# Side-chain changes in an antibody Fv directed at an ECF sigma-70 factor

A helical surface that mixes charged and nonpolar residues poses a chemical problem: a binder must cover the nonpolar side chains without leaving the neighbouring polar groups stripped of water and unpartnered. The target here, an RNA polymerase sigma-70 factor (ECF subfamily) from Flavobacteriaceae, presents such a surface to an antibody Fv. All structures and outcomes below are computed predictions, plausible but untested by experiment.

Target sequence: MESKVIDHLFRHHSGKMVSVLTRIFGLAHLEVIEDAVQDTFIQASISWRHKQPDNPEAWLTQAAKNRVLDIFRKLKS

Starting binder: VH: QVHLVQSGAEVKEPGSSVTVSCKASGGSFSRLAISWVRQAPGQGLEWMGGIYVRFGKPTSAQRFQGRVTFTADESTTTVYMDLSSLRSDDTAVYYCARLSRFRSGSGPFGLVEVLDSWGQGTLVTVSS VL: EIVMTQSPATLSLSSGERATLSCRASRSDDGYIAWYQQKPGQAPRLLIYDASNLATGFSARFAGSGSGTEFTLTISSLQSEDSAIYYCQQIRFLGPYTFGQGTKVEIK

Here is the predicted structure of the unmutated complex.
Amino acid sequence: MESKVIDHLFRHHSGKMVSVLTRIFGLAHLEVIEDAVQDTFIQASISWRHKQPDNPEAWLTQAAKNRVLDIFRKLKS
Amino acid sequence: QVHLVQSGAEVKEPGSSVTVSCKASGGSFSRLAISWVRQAPGQGLEWMGGIYVRFGKPTSAQRFQGRVTFTADESTTTVYMDLSSLRSDDTAVYYCARLSRFRSGSGPFGLVEVLDSWGQGTLVTVSS
Amino acid sequence: EIVMTQSPATLSLSSGERATLSCRASRSDDGYIAWYQQKPGQAPRLLIYDASNLATGFSARFAGSGSGTEFTLTISSLQSEDSAIYYCQQIRFLGPYTFGQGTKVEIK
């Protein structure tokens, strides 16, 4: 059940997420952004096992943004 | 370029378990996704499941749920498949394969997943 | 669950002939189609991804096509090195990955 919802959102929402994050972080970071977006959907498949969030699309976008920021934080160290 | 090298052939008794290793070289190990595919003698390919290394959580095909476990060891850059409660119809060559993303004209943001790098295979024989 | 059905089971042709291999999905699903070549004693090798994109290292004699539930692999001029078993596969994000039963191509 949860993986079908996540697969649907991956197919139909992830492209918009990549576009939004590319506008925020720049096209030079496209591969990092693509990795972060996919990783966010994999994490959702783990985290939503019991209950998905009230607003799945917003949760995913914010989680992906946070993941990109974490990656940049790691690179600075 | 990722290279996958598997452990050697095994002969097992019914009811026992087997562990097949898949050592990766090249690329970033934490970024790897590994699928396992088996092939019984004279038969086709059968997907068993896989693991995204950085998450540690495996995905298993329904028919293997409860019997198969996938794990990863970053210190040795090795992924493992453990299959329990072996029976004679588990006799097969077991492959590990890298799940990669290739650029294409379709897919969610122009990427599709493929199994592009395969290990050499490991024959597991379950004596009857 | 999806079933991938390949036909014919075996295709015996002379060198230089056109080979046509079929792959049918039991329903239209949101996965992506790949084709693999497997020679005796070897691991499968990625041949076609996303129905029609040729993988690195294969001749342009190989072409994939199709959409929905019907997919085709064509070998335009069969060579001796093309003798192998060919598998279609549907890949979905997070699985399952479903293989067809294979088509064996052999040279007379």

Numbering runs sequentially along each chain, without an antibody numbering scheme. Initially, heavy-chain arginines face target Glu34, Asp35 and Asp39, while binder phenylalanines rest against target Phe10, Val18, Phe41 and Ile42. Light-chain charges pair with target Asp7 and Arg11. Each trial is compared with the current lead, at first the starting binder.

## Heavy-chain E113F

E113F in heavy-chain CDR-H3 is expected to raise affinity for the target. Glu113 hydrogen-bonds to target Gln38, whereas Phe113 packs against both Gln38 and Phe10. The pose shifts, and heavy-chain Arg101 gains a salt bridge to target Glu34. Replacing a carboxylate with a nonpolar group probably suits a position so near an aromatic ring. This variant becomes the current lead.

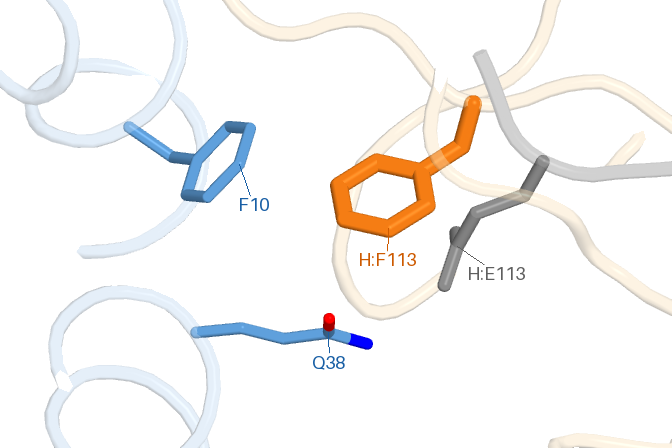
Heavy-chain E113F beside target Phe10 and Gln38, with the old side chain gray, the new one orange and target residues blue. Dashes in these pictures mark polar contacts in a single prediction; some don't hold up in repeat predictions, and the text doesn't count them.

## Heavy-chain R101K + R103A

With R101K + R103A introduced into CDR-H3, predicted affinity falls. Lys101 keeps the salt bridge to target Asp35 but loses the one to Glu34 and the hydrogen bond to Gln38. Ala103 gives up the arginine's contacts with target Leu30 and Glu34. Glu34 thus loses its positive partners, a plausible cost that cannot be assigned to either change alone.

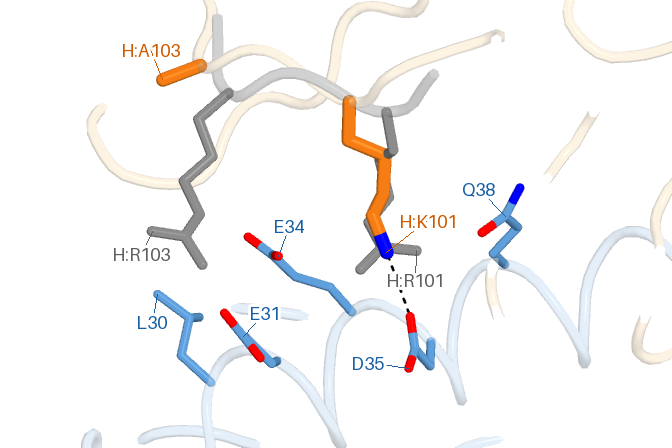
Heavy-chain R101K + R103A with target Leu30, Glu34, Asp35 and Gln38.

## Light-chain R92G

The binder carrying R92G in CDR-L3 roughly matches the current lead in predicted binding. Arg92, which forms a salt bridge with target Asp7 in the starting design, only grazes it in the current lead, as does glycine. The side chain appears to contribute little in this pose. The change is not retained.

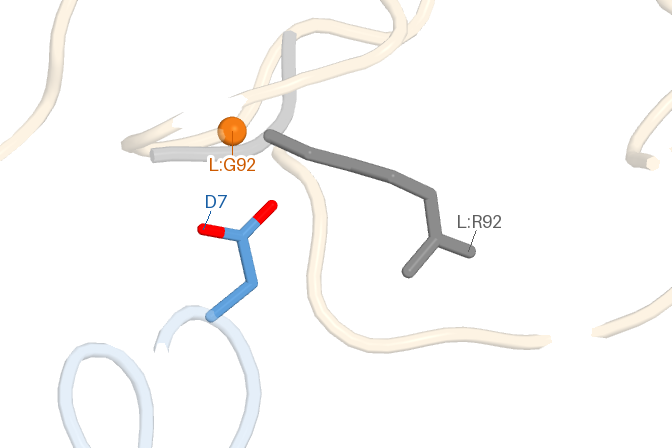
Light-chain R92G near target Asp7.

## Heavy-chain F109R + light-chain G31S

Heavy-chain F109R + light-chain G31S is expected to lower affinity. In CDR-H3, Phe109 covers target Gly15, Val18, Ser19, Thr22 and Leu30, but arginine merely brushes Ser14 and Gly15. In CDR-L1, Ser31 lacks the glycine's backbone hydrogen bond to target Arg11. A charged group seems ill suited to the uncharged patch around Val18, although either loss could explain the result.

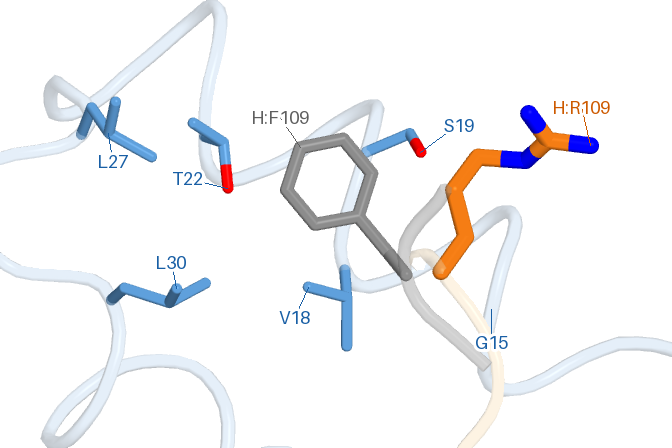
Heavy-chain F109R with target Gly15, Val18, Ser19, Thr22 and Leu30.

## Heavy-chain R101W

With R101W introduced, modelled affinity drops. Tryptophan lies against target Glu34, Asp35 and Gln38, but reproduces neither the arginine's salt bridges nor its hydrogen bond. Heavy-chain Arg31 also loses its salt bridge to target Asp39. Covering carboxylates without balancing their charge is the likely penalty.

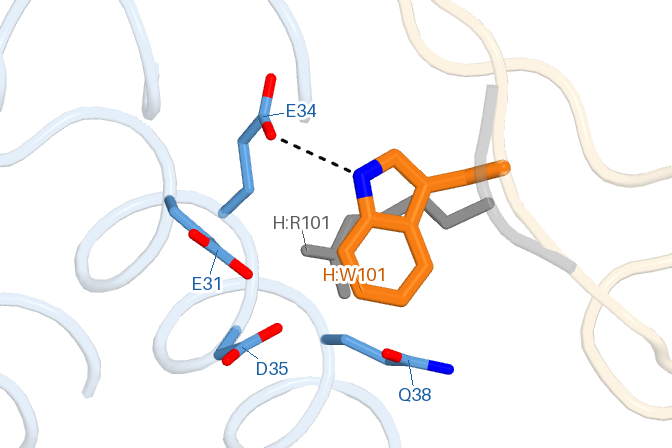
Heavy-chain R101W facing target Glu34, Asp35 and Gln38.

## Heavy-chain L111I

The L111I variant, altered in CDR-H3, is predicted to bind about as well as the current lead. Isoleucine preserves the leucine's packing on target Phe10 and Glu34 and also reaches Val18. The two isomers appear to fill this space comparably, and Leu111 stays.

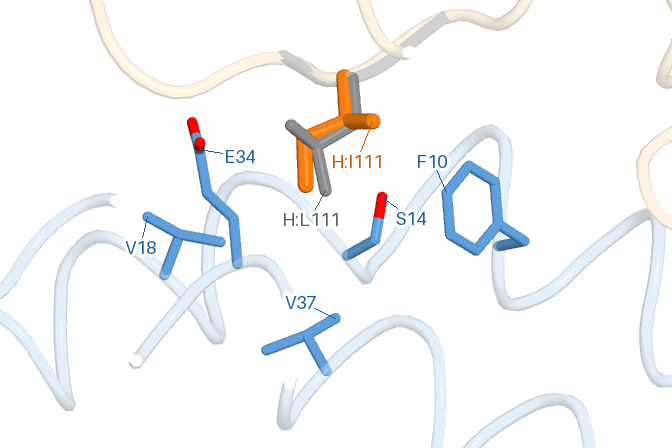
Heavy-chain L111I among target Phe10, Val18 and Glu34.

## Light-chain Y32D

Y32D in CDR-L1 is expected to leave affinity essentially intact. Tyr32 packs against target Phe10 and Arg11, while aspartate forms a salt bridge with Arg11. The ion pair may offset the lost packing, or the ring may contribute little to begin with. The current lead is unchanged.

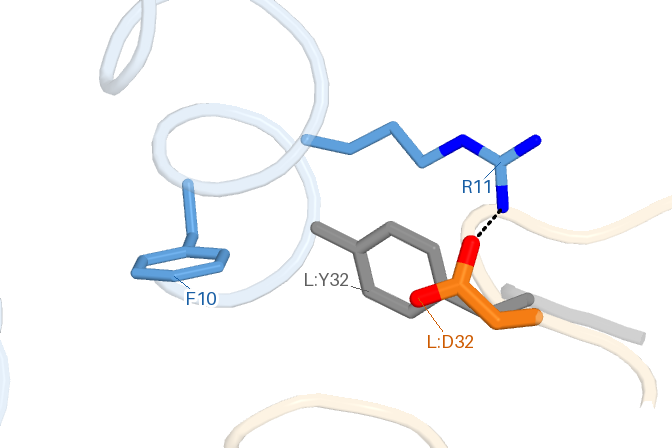
Light-chain Y32D beside target Phe10 and Arg11.

## Heavy-chain R103W

With R103W introduced, computed affinity declines. Arg103 packs on target Leu30 and pairs with Glu34; tryptophan turns instead to Gly15 and Val18. Heavy-chain Phe109 loses its contacts with those same residues and with Ser19. The indole appears to compete for an occupied patch while forfeiting a salt bridge.

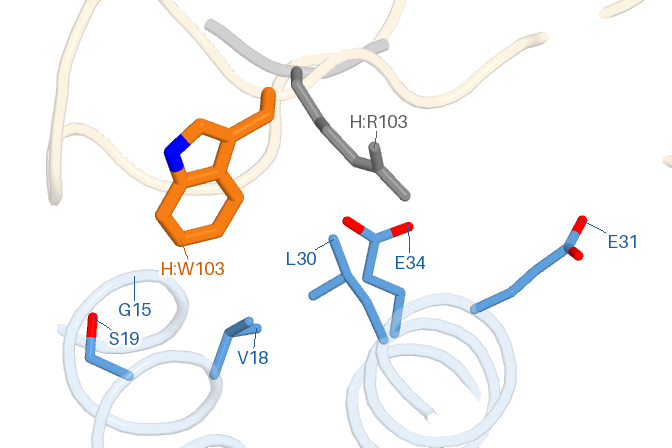
Heavy-chain R103W with target Gly15, Val18, Leu30 and Glu34.

## Heavy-chain R103E

The binder carrying R103E is predicted to underperform the current lead. The salt bridge to target Glu34 gives way to a close approach of like charges, and the packing on Leu30 disappears. Heavy-chain Arg31 exchanges target Asp39 for Glu31 as a partner. Together with the tryptophan result, this suggests that position 103 benefits from a positive charge within reach of Glu34.

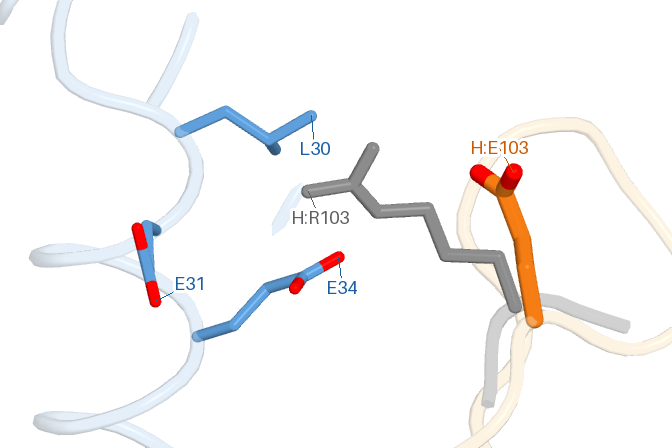
Heavy-chain R103E near target Leu30, Glu31 and Glu34.

## Light-chain D50P

D50P in CDR-L2 is expected to weaken binding. Asp50 forms a salt bridge with target Arg11, whereas proline makes no lasting contact. Light-chain Asp30, Gly31 and Tyr32 also lose contacts with target His8, Arg11 and Phe10, respectively. The cost may reflect the missing charge, proline's constraint on the backbone, or both.

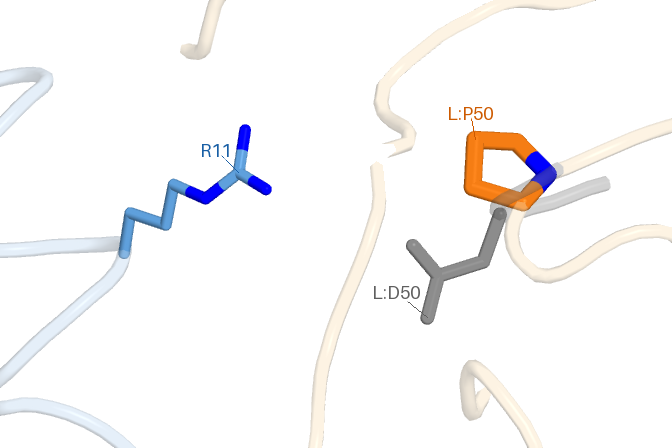
Light-chain D50P near target Arg11.

## Heavy-chain G110A

With G110A introduced into CDR-H3, predicted affinity holds steady. Glycine and alanine both sit at the fringe of target Gly15. A methyl group seems to fit without adding useful packing, and the change is not carried forward.

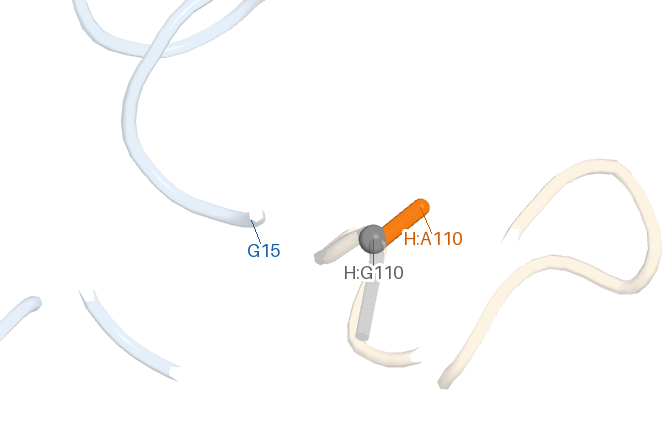
Heavy-chain G110A near target Gly15.

## Heavy-chain G110L + light-chain F93I

The binder carrying heavy-chain G110L + light-chain F93I falls short of the current lead in predicted binding. Leu110 loses even the glycine's marginal contact with target Gly15. In CDR-L3, Ile93 keeps the phenylalanine's packing on target Phe10, Phe41 and Ile42, but not its contact with Ile6 or its backbone hydrogen bond to Asp7. The smaller side chain may underfill this hydrophobic site, though an effect of Leu110 cannot be excluded.

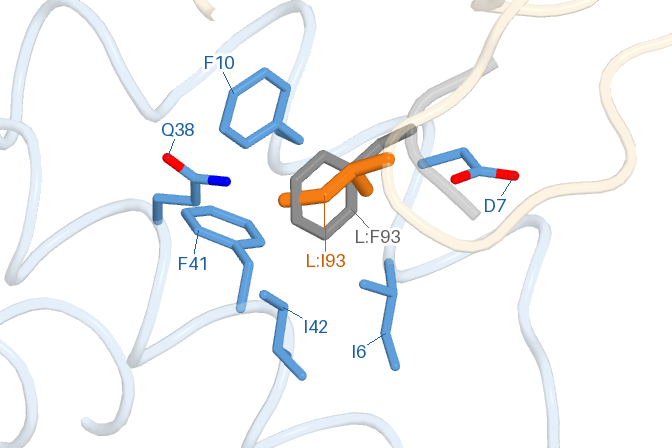
Light-chain F93I with target Ile6, Asp7, Phe10, Phe41 and Ile42.

## Heavy-chain R101N

R101N is expected to reduce affinity. Asparagine preserves the hydrogen bond to target Gln38 but loses the packing and salt bridges at Glu34 and Asp35. That hydrogen bond alone appears insufficient. Of the residues tried here, only arginine, with its long reach and broad guanidinium group, pairs with both carboxylates.

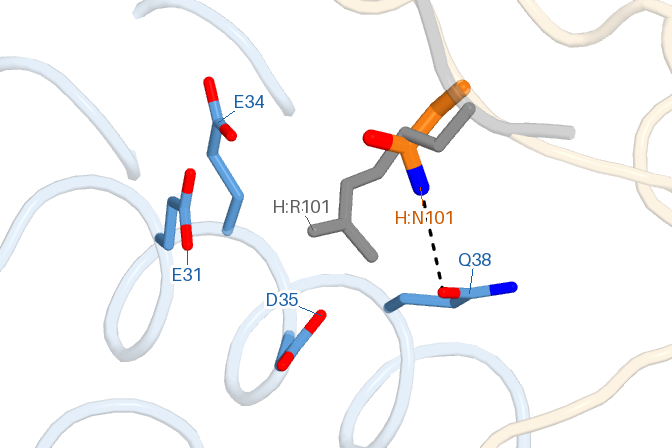
Heavy-chain R101N facing target Glu34, Asp35 and Gln38.

## Heavy-chain Y52F + light-chain Y32T

With heavy-chain Y52F + light-chain Y32T introduced, predicted affinity rises. In CDR-H2, Phe52 packs on target Ile42 just as tyrosine does. Thr32 gives up the tyrosine's packing on target Phe10 and only skims Arg11. Heavy-chain Phe113 and light-chain Leu94 also lose contact with target Gln38 and Ser45, respectively. These contacts do not explain the gain, and neither change is tested alone. Both pass into the current lead, alongside heavy-chain E113F.

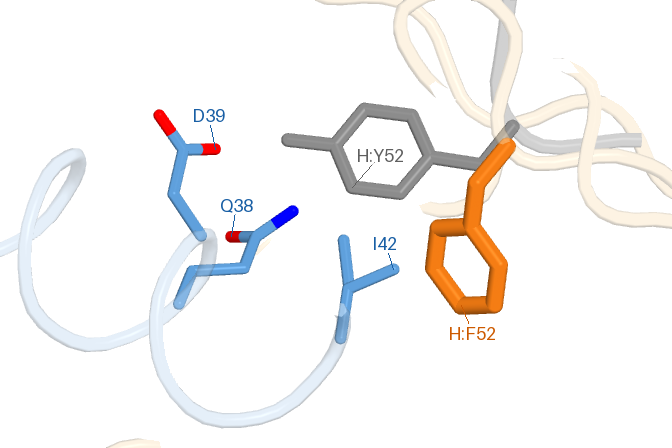
Heavy-chain Y52F beside target Gln38, Asp39 and Ile42.

## Heavy-chain F113Y

The F113Y variant is predicted to bind less well than the current lead. Tyrosine keeps the packing on target Phe10 and adds packing and a hydrogen bond at Gln38, and the light chain gains contacts too. The contacts alone therefore do not account for the decline. Since the original glutamate also bonds to Gln38 and trails phenylalanine, a polar group here may cost more in desolvation than the bond returns.

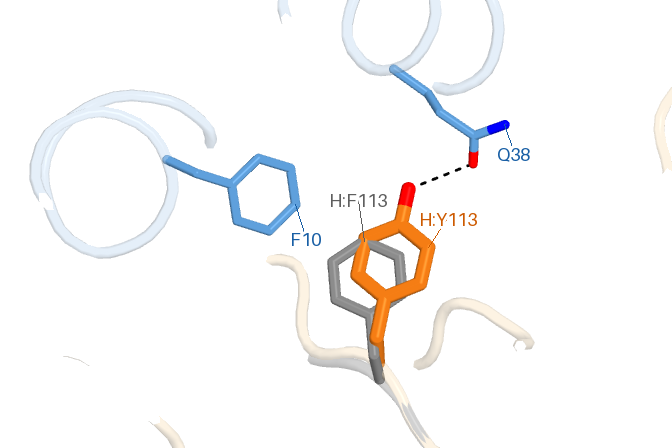
Heavy-chain F113Y with target Phe10 and Gln38.

## Heavy-chain F113V

F113V is expected to leave affinity about the same. Valine, like phenylalanine, packs on target Phe10, and the light chain's contacts rearrange somewhat. Across the four residues tried at position 113, nonpolar character appears to matter more than size or aromaticity. Phe113 is kept.

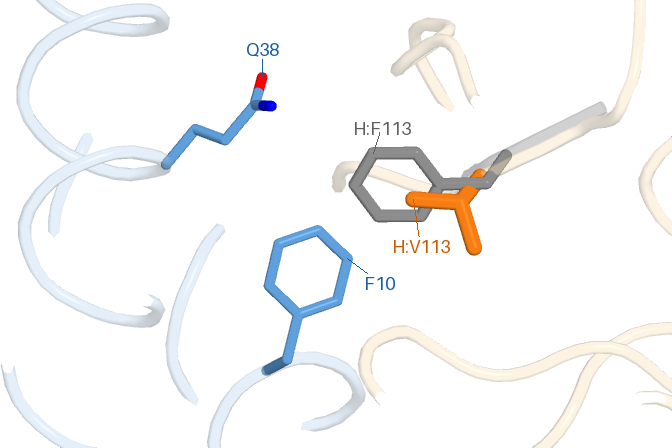
Heavy-chain F113V with target Phe10 and Gln38.

## Heavy-chain R54I

With R54I introduced into CDR-H2, modelled affinity increases. Arg54 forms a salt bridge with target Asp39 but also lies close to the positive charge of Arg67. Isoleucine makes only glancing contact with Asp39, Ile42 and Arg67, while heavy-chain Lys57 gains packing on Ile42. Relief of repulsion plausibly outweighs the lost ion pair, especially as heavy-chain Arg31 still partners Asp39. The change joins the current lead.

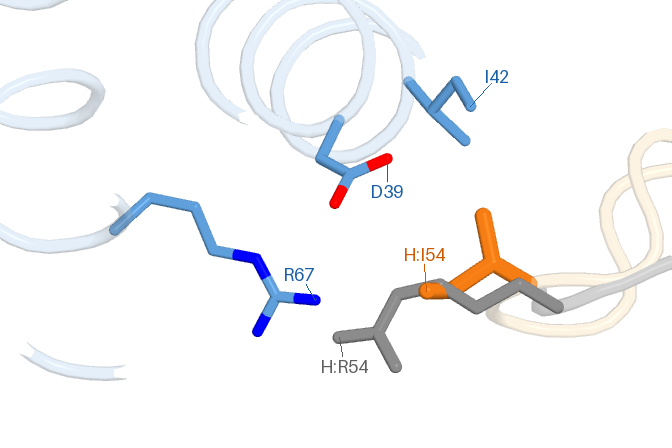
Heavy-chain R54I near target Asp39, Ile42 and Arg67.

## Heavy-chain R103K + light-chain R92N

The binder carrying heavy-chain R103K + light-chain R92N is predicted to bind far more weakly than the current lead. It adopts a different pose, in which neither new side chain holds a steady contact. Arg103's interactions with target Leu30 and Glu34 are lost, as is Arg92's packing on Asp7. Earlier trials make position 103 the likelier cause, but the paired changes and altered pose leave this uncertain. Neither is retained.

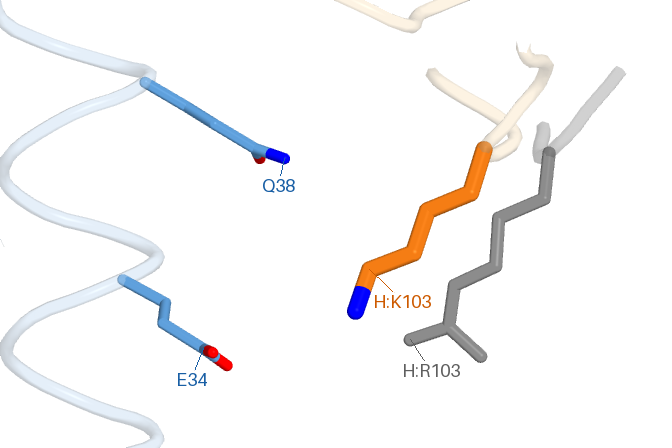
Heavy-chain R103K with target Glu34 and Gln38, the old binder superposed on the new pose.

## Final design and the preferences of the site

The best design carries heavy-chain Y52F + R54I + E113F and light-chain Y32T. Its interface is modelled with confidence, and it is predicted to bind far better than the starting binder.

Final binder: VH: QVHLVQSGAEVKEPGSSVTVSCKASGGSFSRLAISWVRQAPGQGLEWMGGIFVIFGKPTSAQRFQGRVTFTADESTTTVYMDLSSLRSDDTAVYYCARLSRFRSGSGPFGLVFVLDSWGQGTLVTVSS VL: EIVMTQSPATLSLSSGERATLSCRASRSDDGTIAWYQQKPGQAPRLLIYDASNLATGFSARFAGSGSGTEFTLTISSLQSEDSAIYYCQQIRFLGPYTFGQGTKVEIK

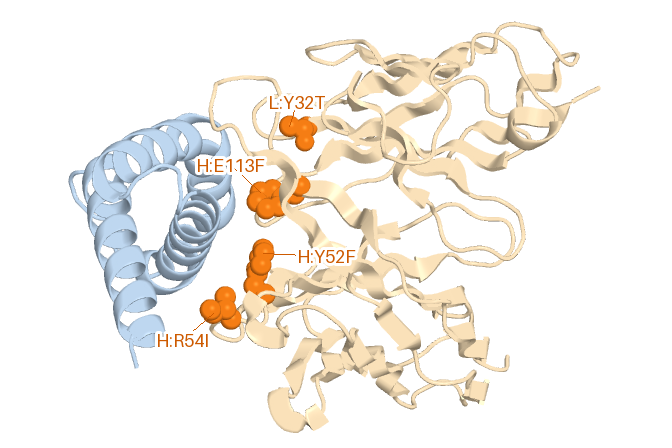
The final complex, with the target pale blue, the binder pale orange and side chains that differ from the start as orange spheres.

The predictions favor arginine at heavy-chain positions 101 and 103, facing the acidic patch of target Glu34 and Asp35. They favor an uncharged residue such as isoleucine at heavy-chain 54, where a positive charge approaches target Arg67. Around target Arg11, light-chain Asp50 and Gly31 appear worth keeping, although the evidence for glycine comes from a paired change.

Around target Phe10, the predictions favor nonpolar side chains: phenylalanine or valine at heavy-chain 113, and leucine or isoleucine at 111. Heavy-chain Phe109 covers the Val18 patch, light-chain Phe93 spans target Ile6, Phe10, Phe41 and Ile42, and heavy-chain Phe52 and Phe55 meet Ile42. These rings are best retained, though none is tested in isolation. Light-chain positions 32 and 92 tolerate smaller residues, and heavy-chain 110 accepts alanine.

The predictions disfavor neutral or acidic replacements for the arginines facing target Glu34, a second large ring competing for Val18, polar groups at heavy-chain 113, and proline at light-chain 50. A salt bridge or hydrogen bond appears to help only when its surroundings also suit the group that makes it.